Side-chain replacements in a minibinder against a DUF4351 protein

The surface covered by the binder was a largely helical face of the DUF4351 domain-containing protein from Thiohalocapsa marina, where greasy side chains lay among charged ones. All structures here were computed, and every effect on binding is a prediction drawn from them rather than a measurement.

Target sequence: MICLPAGLEVDFRQQLYAYEEQQRMPYVTTVEQAGVEKGLQQGLQQGLQQGLQQGLQQGLQRGEATILQRLLSMKFGAEAAEQYRTRIEAAEPEQLERWSERILNAETPEMIFH

Starting 65-residue binder: SSRRSRSRRRRFERFLLLLRLLIFAVENGMSEEEAIRVAREYFDDEDDIEEFVRFFRNIRRRRKS

Initially, the binder's first helix laid L19 and I23 against target I67 and L71, while its third helix brought F55 to target L104 and I59 to target M74. Each step was compared with the reference, the best design up to that point, and was carried forward only if it did better.

The first step, E13->I, made the modelled interface deteriorate. Binder E13 had no steady contact with the target, and the variant could not be placed reliably, so contacts do not explain the loss.

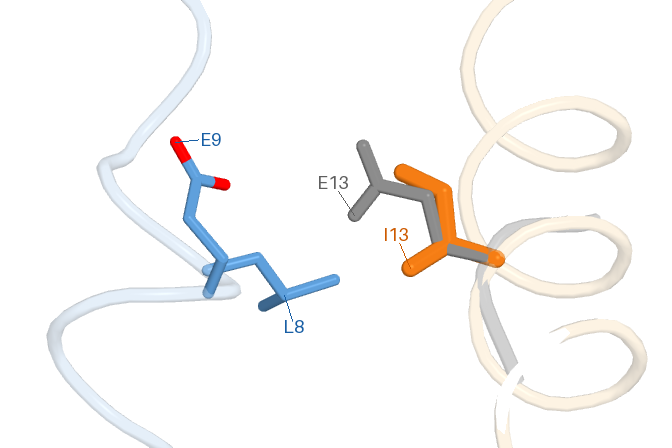
E13->I overlaid on the earlier pose near target L8 and E9, with the old side chain gray, the new one orange and target residues blue. These views use one predicted model apiece and draw its polar contacts as dashes; the text goes by what most predictions agree on, which may be fewer bonds.

With R20->Q, the modelled interface held roughly level. The arginine had rested against target I67. Glutamine keeps a fairly long polar side chain without the charge, but its position in the complex was uncertain. The starting design remained the reference.

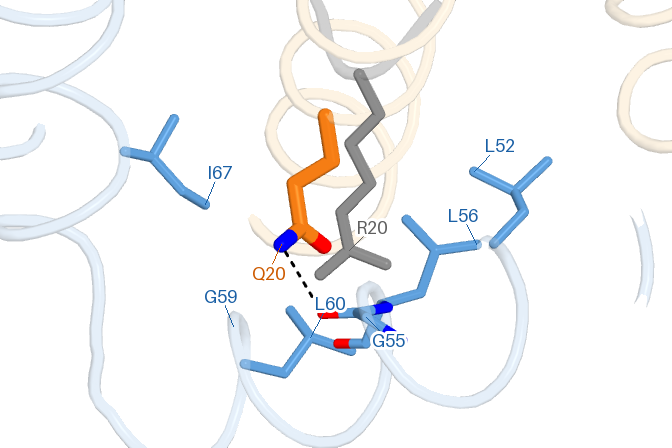
R20->Q with target residues including G59, L60 and I67.

The pair L16->E/I59->L also left the modelled interface about the same. Binder L16 had touched target E64, and binder I59 target M74. A glutamate beside E64 might be expected to repel it, but no dependable pose emerged to show whether it did.

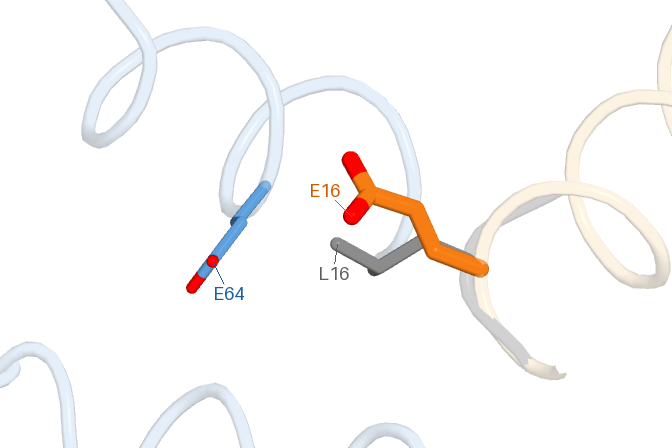
L16->E overlaid on the earlier pose beside target E64.

After F15->R/R63->A, the modelled interface improved greatly, and this design became the reference. Binder F15 had lain against target S100, E101 and L104. In a shifted pose, the arginine kept that packing and added hydrogen bonds to the backbone of S100 and E101, as its long stem and polar tip allow. Binder R63 had only grazed target M74, and the alanine made no steady contact. Elsewhere, binder R20 gained a salt bridge to target E20. The new hydrogen bonds may have helped, but neither replacement was tested alone.

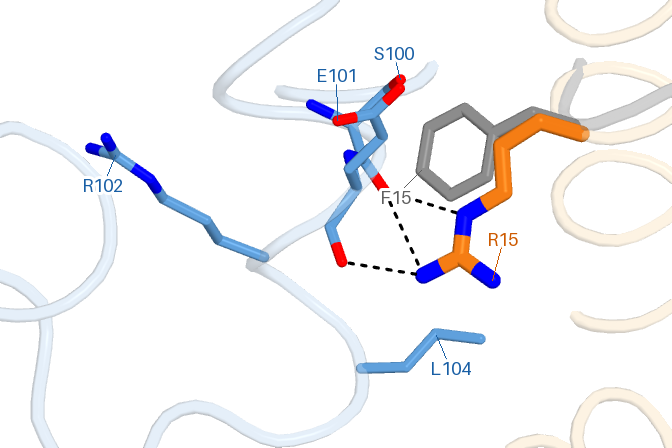
F15->R near target S100, E101 and L104, with the old binder overlaid on the new pose.

Next came F55->H, and the modelled interface deteriorated sharply. The phenylalanine had nestled among target L71, M74, K75 and L104, whereas the histidine variant found no trustworthy pose. This reference may have depended on the larger, greasier ring to hold its position.

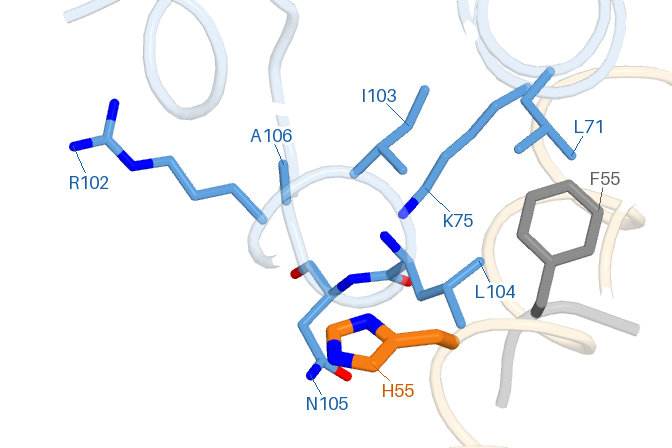
F55->H overlaid on the earlier pose near target L71, K75 and L104.

Combining I23->V/F55->H likewise brought a large deterioration in the modelled interface, with no reliable placement. Binder I23 had touched target M25, I67, R70, L71 and M74, and valine offers less reach. Since the histidine alone had already been costly, the valine's share could not be judged.

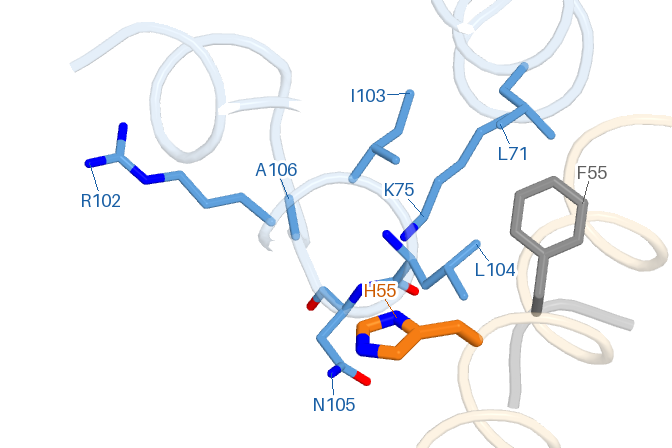
F55->H from the paired replacement, overlaid on the earlier pose near target L71, K75 and L104.

The modelled interface deteriorated severely with L19->A/V38->T. Binder L19 had filled the space among target I67, L71, S100, I103 and L104, and binder V38 had touched target F12. Alanine would leave much of that space empty, and threonine makes a greasy contact more polar. Either could have contributed, and the variant's pose was unresolved.

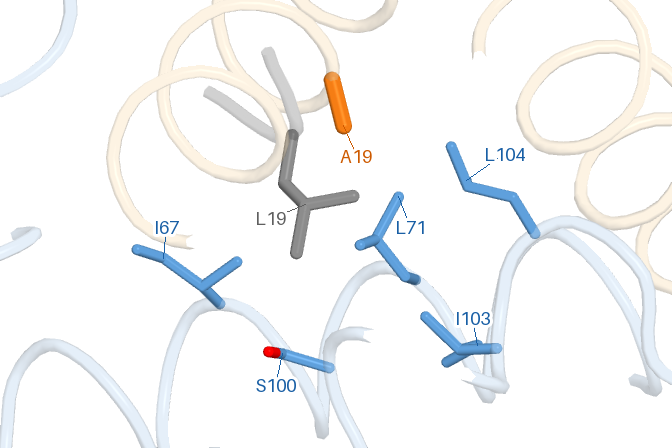
L19->A overlaid on the earlier pose among target I67, L71, S100, I103 and L104.

Under R20->T/F24->R, the modelled interface again deteriorated greatly. Binder R20 had paired with target E20 and leaned on target Y27 and I67, while binder F24 had lain against target F12, Q15, L16 and Y19. The step removed both a long charged side chain and an aromatic ring, and no convincing pose remained to separate their effects.

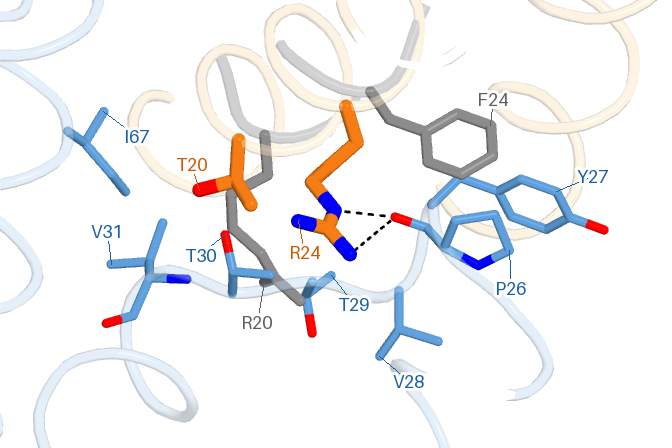
R20->T/F24->R with target residues including Y27, V28 and I67.

The single replacement E51->L caused the modelled interface to deteriorate steeply. The glutamate had packed against target L104 and N105 and hydrogen-bonded to N105. A leucine side chain cannot form that bond, which may explain the loss, although the variant's placement was uncertain.

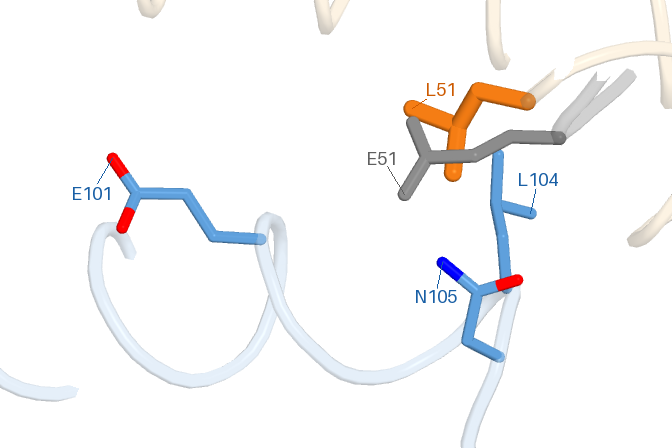
E51->L overlaid on the earlier pose near target E101, L104 and N105.

With F12->R, the modelled interface improved, giving a new reference. Binder F12 had sat against two target glutamates, E64 and E97, with no charge to offer them. The arginine formed a salt bridge with E64 and still packed against E97, while neighbouring binder R11 gained a salt bridge to E97. A few other packing contacts disappeared, but positive charge appeared to suit this acidic edge better than a ring did.

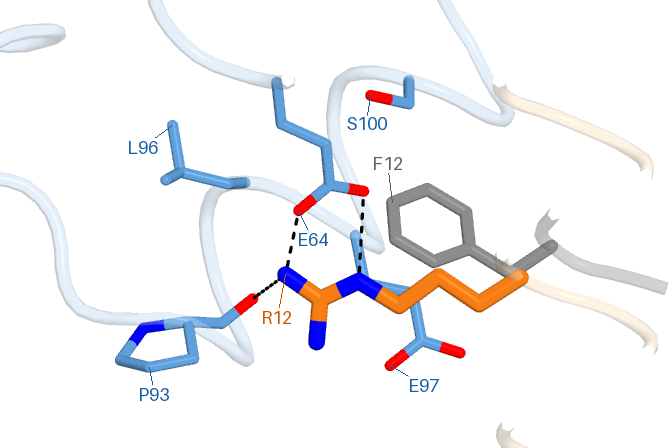
F12->R with target residues including E64, E97 and S100.

F55->V made the modelled interface deteriorate. Where phenylalanine had reached target L71, K75 and L104, the short valine touched only L104. The binder shifted and brought its L18 onto L104, but its R11 salt bridge and R15 backbone hydrogen bonds were lost. Valine apparently supplied too little in exchange.

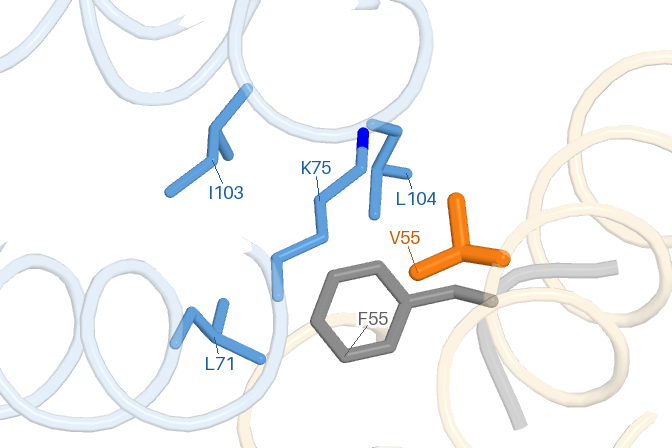
F55->V near target L71, K75, I103 and L104.

Following L19->H, the modelled interface was essentially unchanged, and the reference kept its leucine. Histidine preserved the contacts with target I67, L71, S100 and L104, though not I103, and the same bonds from binder R11 and R15 dropped out. A side chain of similar bulk seemed tolerable here even when more polar.

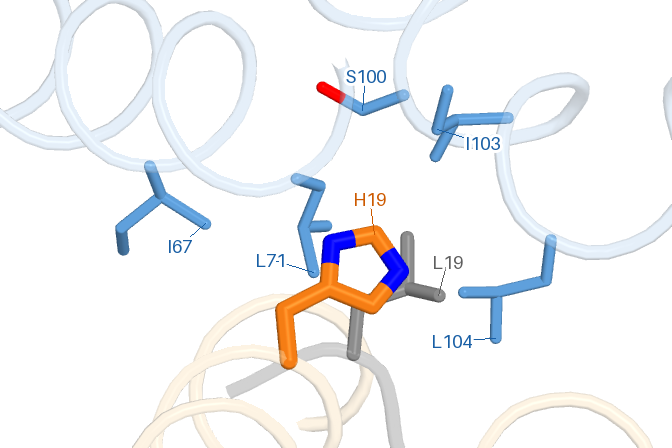
L19->H among target I67, L71, S100, I103 and L104.

The replacement R20->L led to a large deterioration in the modelled interface. The arginine had formed a salt bridge with target E20 and packed against target L16 and I67, whereas leucine touched only target L52. As the pose moved, binder R8 and R11 lost their salt bridges to target E97. Given that glutamine had been neutral in the starting design, length and polarity may have mattered as well as charge.

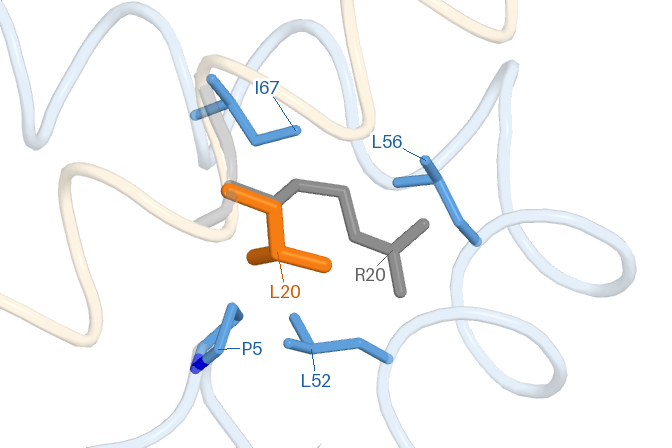
R20->L near target L52, L56 and I67, with the old binder overlaid on the new pose.

When F55->H was applied to the reference containing R12, the modelled interface improved, and the variant became the new reference. Histidine gave up the phenylalanine's contacts with target L71 and K75, but stayed against L104 and hydrogen-bonded to its backbone. As with valine, the pose shifted, binder L18 reached target L104, and the bonds from binder R11 and R15 were lost. Valine's side chain cannot hydrogen-bond, which suggests why the two fared differently. The earlier design in which histidine alone had been so costly differed only in having F12, so the R12 salt bridge may have steadied the binder enough to spare the phenylalanine.

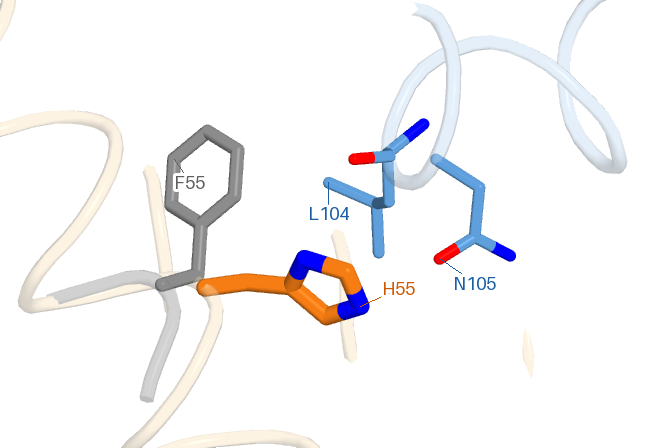
F55->H beside target L104 and N105, with the old binder overlaid on the new pose.

With L19->V/R37->W, the modelled interface deteriorated heavily. Valine kept target I67, L71 and L104 but no longer reached S100 or I103, and binder L22 and I23 lost touch with target L104 and L71, respectively. Binder R37 had made no steady contact, while the tryptophan met target L44, Q45 and L48. Thinner central packing would fit the earlier result with alanine, but the tryptophan could also have been responsible.

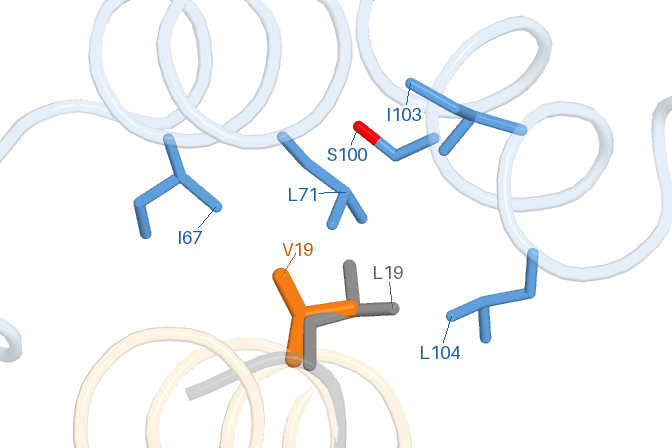
L19->V among target I67, L71, S100, I103 and L104.

The step R3->K/H55->F saw the modelled interface deteriorate. Neither residue at binder position 3 contacted the target steadily. Phenylalanine regained target L71 and K75, and the shifted pose restored the backbone hydrogen bonds from binder R15. However, the histidine's hydrogen bond was gone, and binder L18 and L22 left target L104. This agreed with the preceding comparison of the two rings, which had favored histidine alongside R12.

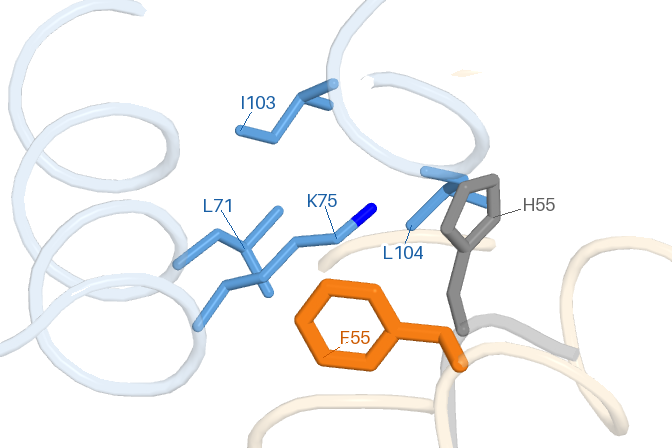
H55->F near target L71, K75 and L104, with the old binder overlaid on the new pose.

The best design overall therefore carried F12->R/F15->R/F55->H/R63->A. Its modelled interface was greatly improved over the start and was predicted with confidence.

Final binder sequence: SSRRSRSRRRRRERRLLLLRLLIFAVENGMSEEEAIRVAREYFDDEDDIEEFVRHFRNIRRRAKS

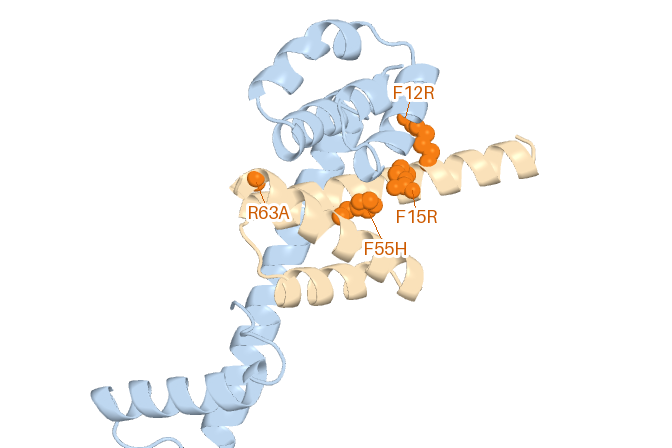
The whole final complex, with the target pale blue, the binder pale orange and side chains that differ from the start as orange spheres.

For this target, the predictions favored a greasy centre with well-matched polar edges. Binder L19 and I23 covered target I67 and L71, L18 and L22 met target L104, and V26 and I59 met target M74. Position 19 appeared to need roughly the bulk of leucine. At the edges, the models favored arginine at binder position 12 for target E64, and retained the salt bridge from binder E27 to target R70. They also favored a long polar side chain at position 20, where arginine ended up hydrogen-bonded to the backbone of target G59. Position 55 did best with histidine bonding to the backbone of target L104, but only with R12 present. Binder R15 arrived with a large predicted gain, yet was not among the final contacts, so its role remained uncertain.

The predictions argued against valine at binder position 55, against greasy replacements for binder E13, R20 or E51 and, less firmly because other replacements accompanied them, against small side chains at position 19.